Side-chain swaps in a minibinder against a bacterial dinitrogenase iron-molybdenum cofactor biosynthesis domain-containing protein

Target sequence: MKIAVTSTGKDLDSPMDPRFGRAAYILIVDTETLAFDVLDNAENVNAFKGAGIQAASMISDRHADVLLTGFCGPNAFKTLEAAQVKVAGDVSGTVREAVAAFNDGNVNWVSEPNAEGHW

Starting minibinder, 64 residues: SPPPSPEQVRNIIRIGAILLQTLMNVYNKLEGEDRKFAERVIERAREDHLKVFRGVLKARAEAQ

This is the structural model for those sequences.
Amino acid sequence: MKIAVTSTGKDLDSPMDPRFGRAAYILIVDTETLAFDVLDNAENVNAFKGAGIQAASMISDRHADVLLTGFCGPNAFKTLEAAQVKVAGDVSGTVREAVAAFNDGNVNWVSEPNAEGHW
Amino acid sequence: SPPPSPEQVRNIIRIGAILLQTLMNVYNKLEGEDRKFAERVIERAREDHLKVFRGVLKARAEAQ
């Protein structure tokens, strides 16, 4: 399965970036083989608005089913929800460690608006 | 009416991303009051774009 991980760098041993829309890189990782692609998100780092939508577009184009990040803003979350991308928050460490935690089922799924169901 | 397909949703996201990037490029070349006006245009465009996704989610909920 393919998952997206927000990253400060270009490889699996890079620390995660806790910011979804403004992370420097997004790694698209195959959870079984650890093969990965690097998406350069640099244009969005200093964007006034719309960074979450831009980042969600890149993830949607790569058909990732899951996003691992530290936190995700409400507008970005709504875009990802529409794209049927499941979001896990509060993930930390390196990209490799985040993927390992995902494979072990040790992630915190973001339930908003899931906690309320419907906004 | 039926909710948009996954492919249609991806296209909507892609189009919105392109339009917002264009607005950001204009914003970056402006200063002062013109920049403040561009900020309001960008915020309105982002809000209108997000309304589309609220509609998608509502249509899916009604179809299930």
């Amino acid at each position: 399965m393919k998952i997206a991980v927000t990253s400060t760098g270009k490889d699996l041993d890079s620390p995660m970036d806790p910011r979804f829309g403004r992370a420097a890189y997004i790694l698209i990782v195959d959870t079984e083989t650890l093969a990965f692609d690097v998406l350069d998100n640099a244009e969005n780092v200093n964007a006034f608005k719309g960074a979450g939508i831009q980042a969600a577009s890149m993830i949607s184009d790569r058909h990732a089913d899951v996003l691992l990040t530290g936190f995700c803003g409400p507008n970005a979350f709504k875009t990802l929800e529409a794209a049927q991308v499941k979001v896990a928050g509060d993930v930390s460490g390196t990209v490799r460690e985040a993927v390992a935690a995902f494979n072990d089922g040790n992630v915190n799924w973001v339930s908003e608006p899931n906690a309320e169901g419907h906004w | 009416s039926p909710p948009p397909s996954p492919e249609q949703v991806r296209n909507i996201i892609r189009i919105g991303a392109i339009l917002l990037q264009t607005l950001m490029n204009v914003y970056n070349k402006l200063e002062g009051e013109d920049r403040k006006f561009a900020e309001r245009v960008i915020e309105r465009a982002r809000e209108d774009h997000l309304k589309v996704f609220r509609g998608v989610l509502k249509a899916r909920a009604e179809a299930q």

The site on the target comprised a loop (A47 to G50), a helical stretch (I53 to D61) and another helix (N75 to A83), together with N44, H63 and Q84 nearby. All structures and binding effects described here were computed, and none was measured. Each mutant was made from and compared with the template, meaning the best design up to that point. Swapped residues always belonged to the binder.

1. The swap I18R was made in helix 1 of the starting design, which could not be placed reliably on the target, so I18 had no assignable contacts. Predicted binding worsened. The mutant could not be placed either, leaving no contacts to explain the result.

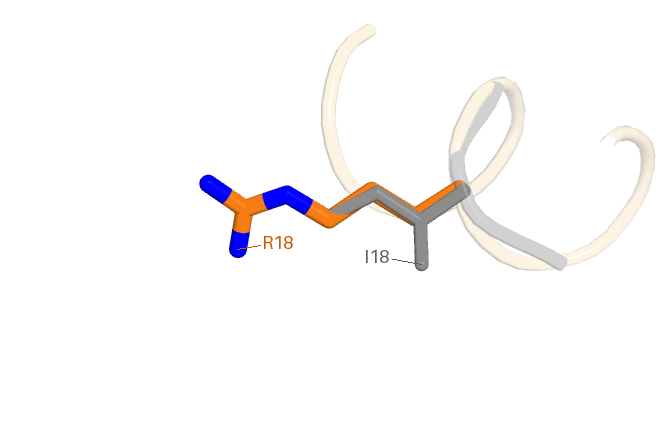
The I18R swap, with the old side chain gray and the new one orange; target residues are blue in close-ups, but none is near enough to appear here. Only one of the repeated predictions is pictured each time, with dashes for its possible hydrogen bonds; a bond that most other predictions lack is treated as absent in the text.

2. R54D reversed a charge in helix 2, where the partners of R54 were likewise unknown. The mutant was predicted to be a far tighter binder and became the template. It adopted a well-defined pose in which D54 formed a salt bridge with target K78. The arginine had probably been repelled by this lysine, whereas aspartate could anchor the helix to it.

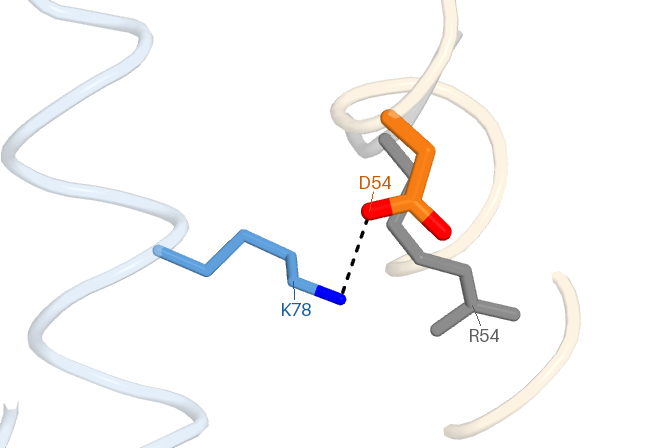
The R54D swap, shown with target K78.

3. R46E replaced a helix 2 arginine that lay against target I53 and close to the positive charge of target K49. Owing to this swap, the modelled complex strengthened, and E46 was carried forward. The glutamate still touched target I53, hydrogen-bonded to the target G50 backbone and took over from binder E43 as the salt-bridge partner of K49. Relief of charge repulsion was the likely benefit.

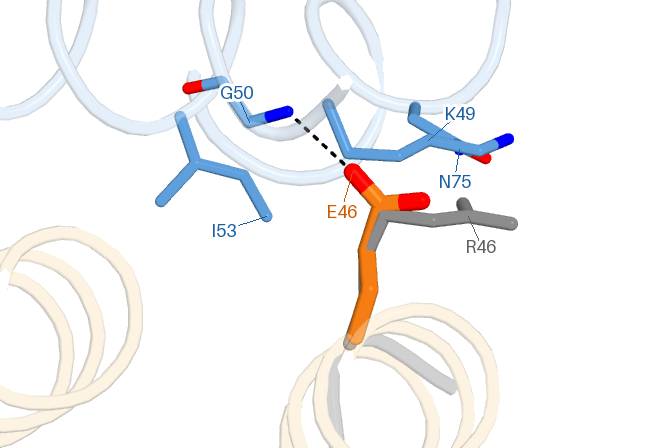
The R46E swap, shown with target K49, G50, I53 and N75.

4. L20R changed a helix 1 leucine that rested on target I53. The swap appeared to leave predicted affinity lower. R20 hydrogen-bonded to target N44 and the backbone of K49 and G50, but no longer met I53, and binder A17, M24 and I42 also lost contacts. The new polar bonds presumably did not repay the disturbed packing.

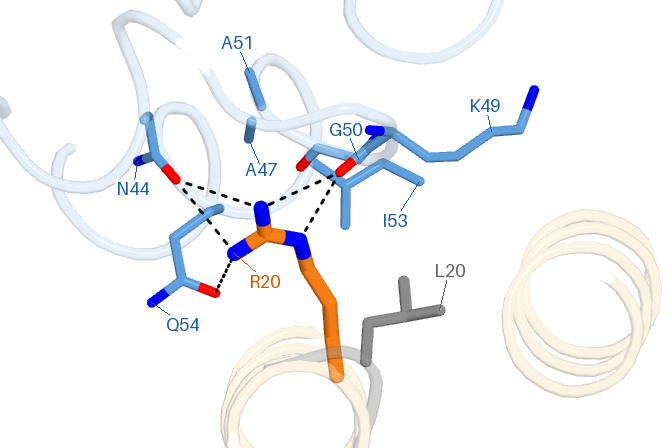
The L20R swap, with target residues including N44, K49, G50, I53 and Q54.

5. E39W altered a helix 2 glutamate that leaned on target F48. Computed binding trailed that of the template. W39 reached target F48 and K49, but binder Y27 and I42 lost F48, and binder M24 lost target A47. The large ring seemed to crowd its neighbours off the loop.

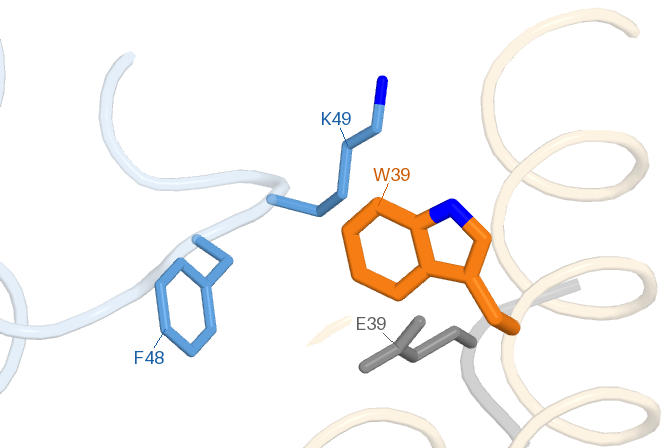
The E39W swap, shown with target F48 and K49.

6. Y27A in helix 1 was combined with E39W; both original residues touched target F48. In silico, affinity declined relative to the template. A27 made no lasting contact, while W39 again met target F48 and K49, and binder M24 and I42 lost F48. Shrinking residue 27 apparently did not make the tryptophan acceptable.

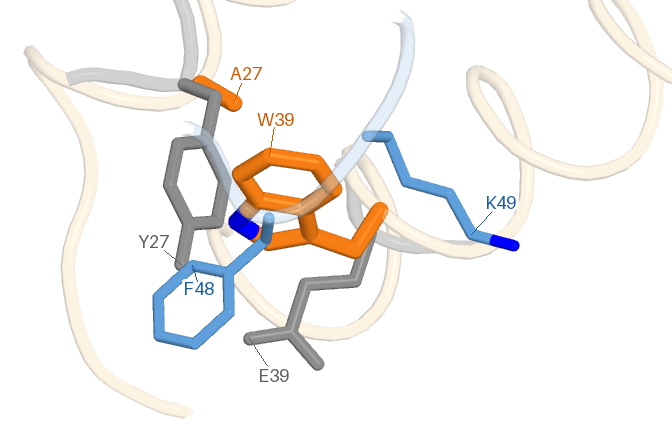
The Y27A and E39W swaps, shown with target F48 and K49.

7. M24K and R60N were made together. M24 in helix 1 had covered target A47 and F48, while R60 in helix 2 had hydrogen-bonded to the backbone of target E81 and A82 and touched Q84. Predicted binding worsened. K24 left its loop contacts for a hydrogen bond to target N44, and N60 only grazed target A82 and Q84. Either loss could have been responsible.

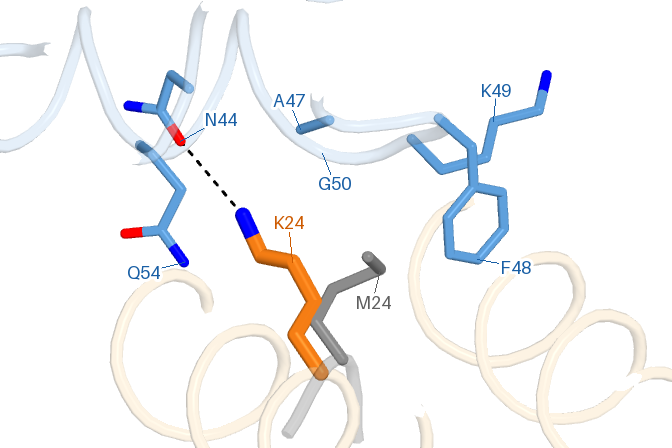
The M24K swap, with target residues including N44, A47, F48 and K49.

8. M24I changed the same methionine, beside target A47 and F48, on its own. The mutant was predicted to bind about as tightly as the template, which was retained. I24 merely brushed target K49, suggesting that the methionine's packing was dispensable.

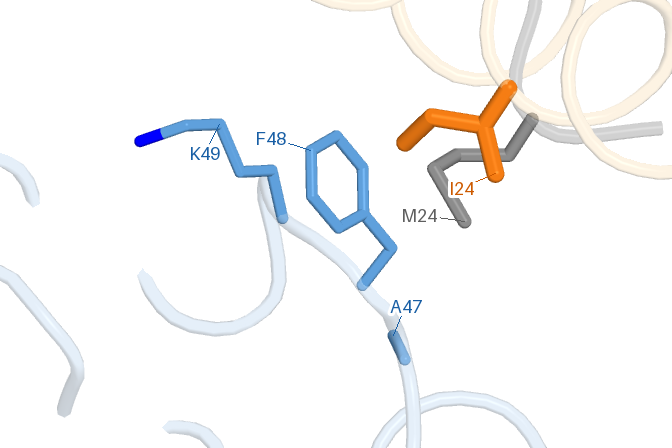
The M24I swap, shown with target A47, F48 and K49.

9. R14Y and E39V replaced, respectively, a helix 1 salt-bridge partner of target D61 and a neighbour of target F48. With these swaps, the modelled complex weakened. Y14 scarcely reached target S57 and D61; V39 kept F48, but binder I42 and E46 lost contacts. The broken salt bridge was a plausible cause, although neither swap was tested alone.

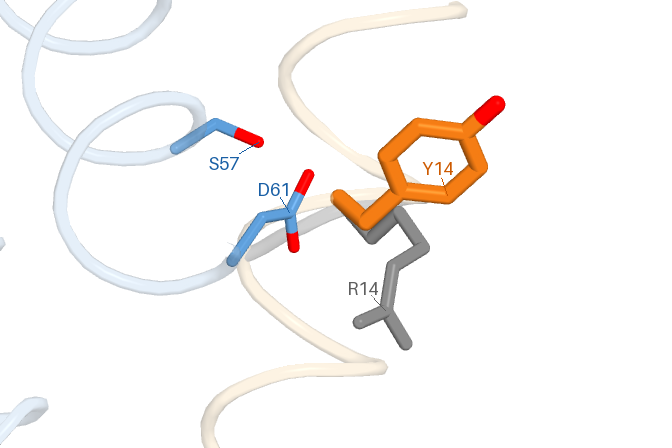
The R14Y swap, shown with target S57 and D61.

10. V9W enlarged a helix 1 valine that sat against target A82. This seemed to leave predicted affinity lower. Despite its size, W9 made only glancing contact with A82, so the position probably suited a compact side chain better.

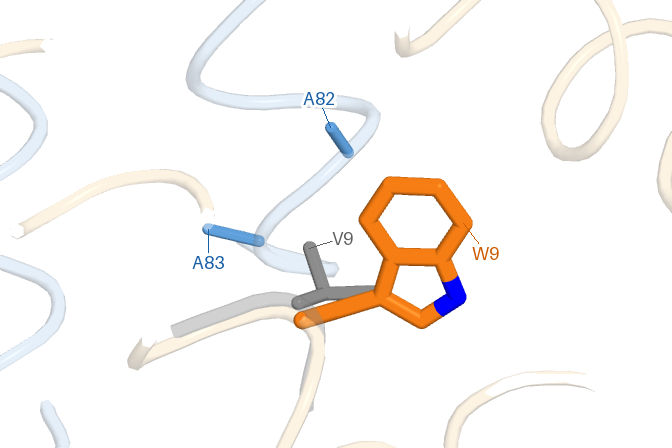
The V9W swap, shown with target A82 and A83.

11. L50M and F53L were paired in helix 2, where L50 had contacted target I53, N75 and K78, and F53 had contacted target K78, T79 and A82. Computed binding surpassed that of the template, and both swaps were carried forward. M50 kept the same partners and L53 kept K78 and T79. Binder D54 and L57 gained packing against target K78, and L57 also against A82. The helix may have settled more snugly, but the credit could not be divided between the swaps.

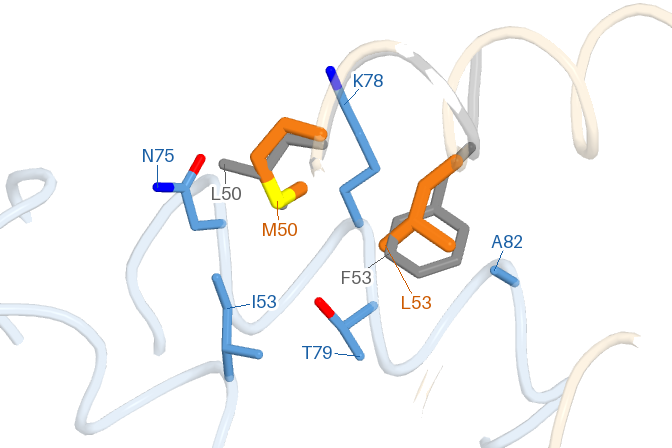
The L50M and F53L swaps, shown with target I53, N75, K78, T79 and A82.

12. Y27K replaced the helix 1 tyrosine lying on target F48. In silico, affinity was on par with the template, which stayed unchanged. K27 still lay against F48, presumably through its aliphatic stem. The salt bridge from binder E46 to target K49 disappeared without evident cost.

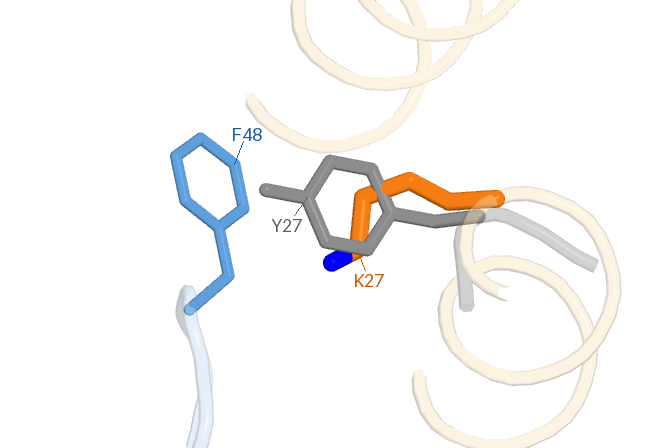
The Y27K swap, shown with target F48.

13. R10A accompanied L53Q. R10 in helix 1 had touched target S60 and hydrogen-bonded to target H63, and L53 in helix 2 had packed against target K78 and T79. Predicted binding worsened. A10 hardly reached S60, while Q53 hydrogen-bonded to T79 but lost K78. Both the shortened side chain and the added polarity may have contributed.

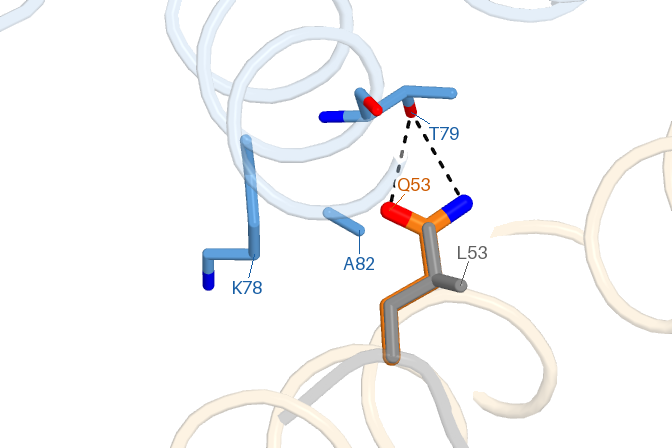
The L53Q swap, shown with target K78, T79 and A82.

14. E43W changed a helix 2 glutamate that only skimmed target F48 and K49. The mutant was expected to bind about as tightly as the template and was not adopted. W43 packed against both residues, but extra contact at this loop apparently brought no net benefit.

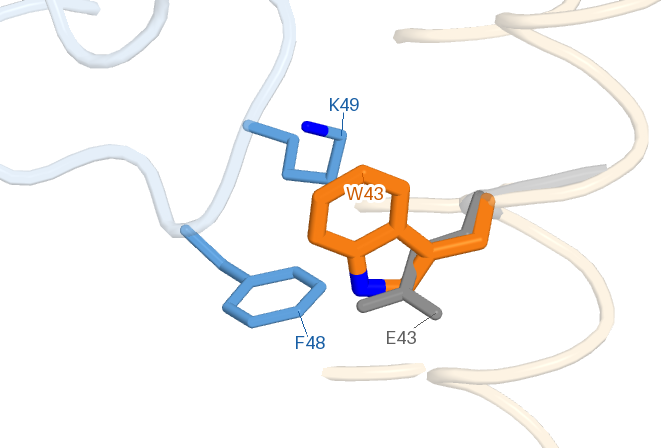
The binder's E43W swap, shown with target F48 and K49.

15. L53N was a single swap of the leucine facing target K78 and T79. Owing to it, the modelled complex weakened. N53 touched target K78 and A82 and hydrogen-bonded to T79, while binder E46 lost its salt bridge and its contact with target I53. As with glutamine, a hydrogen bond seemed a poor substitute for nonpolar packing here.

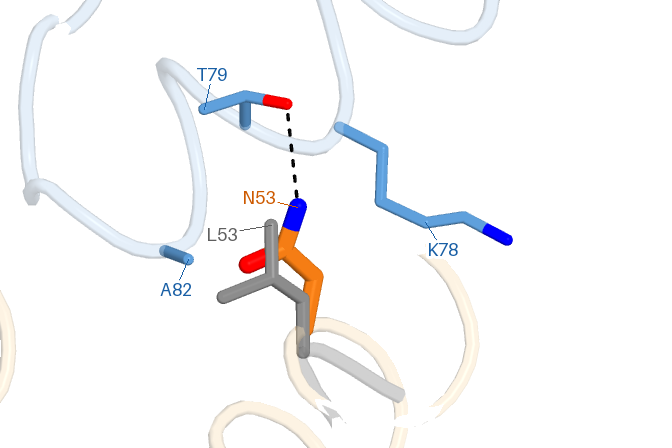
The L53N swap, shown with target K78, T79 and A82.

16. L20Y put an aromatic ring in place of the helix 1 leucine on target I53. The swap appeared to leave predicted affinity lower. Y20 retained I53, but binder H49 lost it, and binder E46 lost its bond to target G50. Together with L20R, this suggested that larger, more polar residues disturbed the surrounding fit.

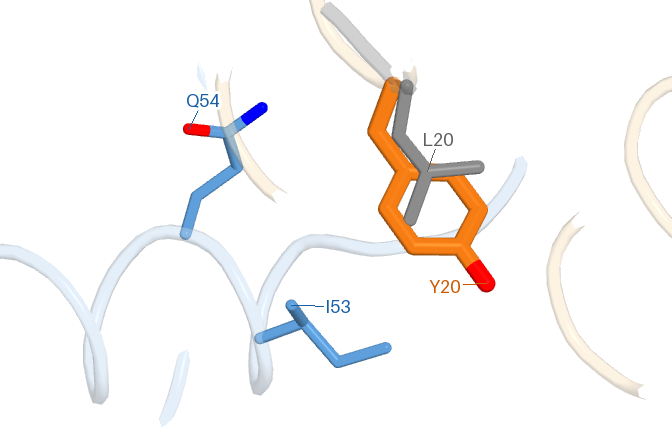
The L20Y swap, shown with target I53 and Q54.

17. E46R restored the starting residue where glutamate had paired with target K49, hydrogen-bonded to target G50 and N75, and touched target I53. Computed binding trailed that of the template. R46 kept only the I53 packing and again placed a positive charge beside K49, consistent with the repulsion inferred for mutant 3.

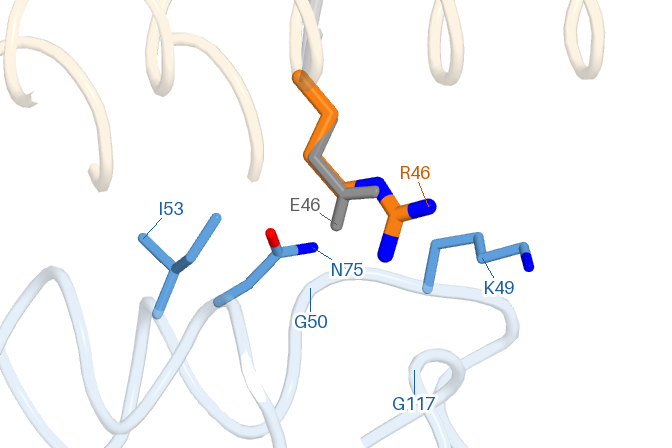
The E46R swap, with target residues including K49, G50, I53 and N75.

18. I18L and M24E were combined in helix 1. I18 had no persistent target contact, whereas M24 lay on target A47, F48 and K49. In silico, affinity roughly matched the template's, and neither swap was kept. L18 remained unengaged, while E24 packed against A47 and F48 and hydrogen-bonded to the loop backbone. These bonds may have offset other changes, including loss of the salt bridge from binder E46 to target K49.

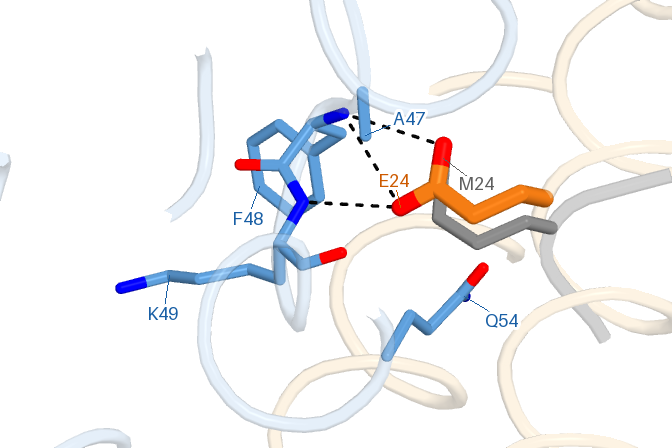
The M24E swap, shown with target A47, F48, K49 and Q54.

19. A17L enlarged a helix 1 alanine whose backbone hydrogen-bonded to target Q54. This seemed to leave predicted affinity lower. L17 packed against Q54 and binder Q21 gained a hydrogen bond to it, but binder I13, L20 and M24 lost target A83, I53 and A47, respectively. The added bulk probably pushed helix 1 away from the surface.

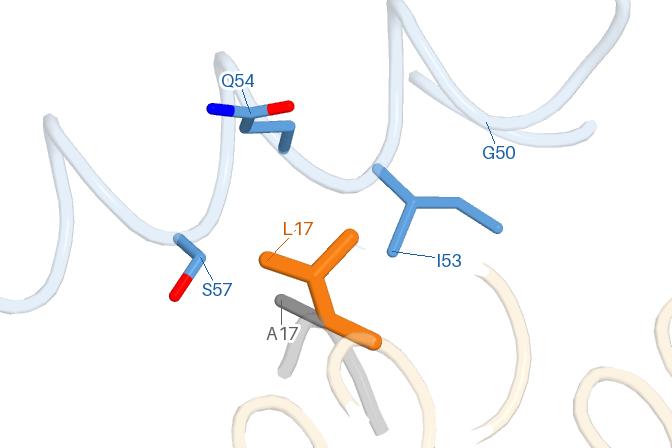
The A17L swap, shown with target G50, I53, Q54 and S57.

The best design overall was mutant 11, carrying R46E, L50M, F53L and R54D. Its interface was modelled with confidence, and its predicted binding was far better than that of the starting design.

Final sequence: SPPPSPEQVRNIIRIGAILLQTLMNVYNKLEGEDRKFAERVIERAEEDHMKVLDGVLKARAEAQ

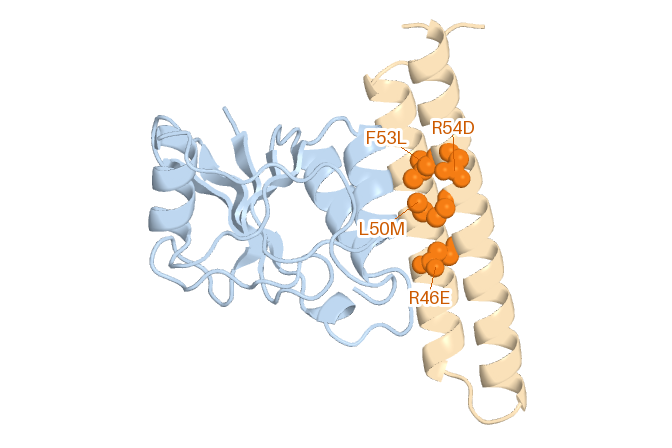
The final complex, with the target pale blue, the binder pale orange and the side chains that differ from the start as orange spheres.

The predictions favored, above all, acidic residues on helix 2 opposite the target's lysines: aspartate at binder position 54 facing K78, and glutamate at 46 facing K49. Arginine was disfavored at both. At 46, avoiding repulsion may have mattered more than the salt bridge, which some mutants lost without a predicted penalty. Between these positions, M50 and L53 were the preferred pair against target I53, N75, K78 and T79, and mutants with a polar amide at binder position 53 fared worse.

On helix 1, the predictions favored modest nonpolar side chains: valine at 9 against target A82, alanine at 17 beside target Q54 and leucine at 20 on target I53. Bulkier replacements at these positions were disfavored, as was tryptophan at 39 on helix 2. Binder R10, R14 and R60 made polar contacts with target H63, D61 and the backbone of E81 and A82, respectively, and seemed worth keeping, although each was changed only alongside another swap. Binder positions 24, 27 and 43, around the target's F48 loop, tolerated some substitutions, but none of those tried improved predicted binding.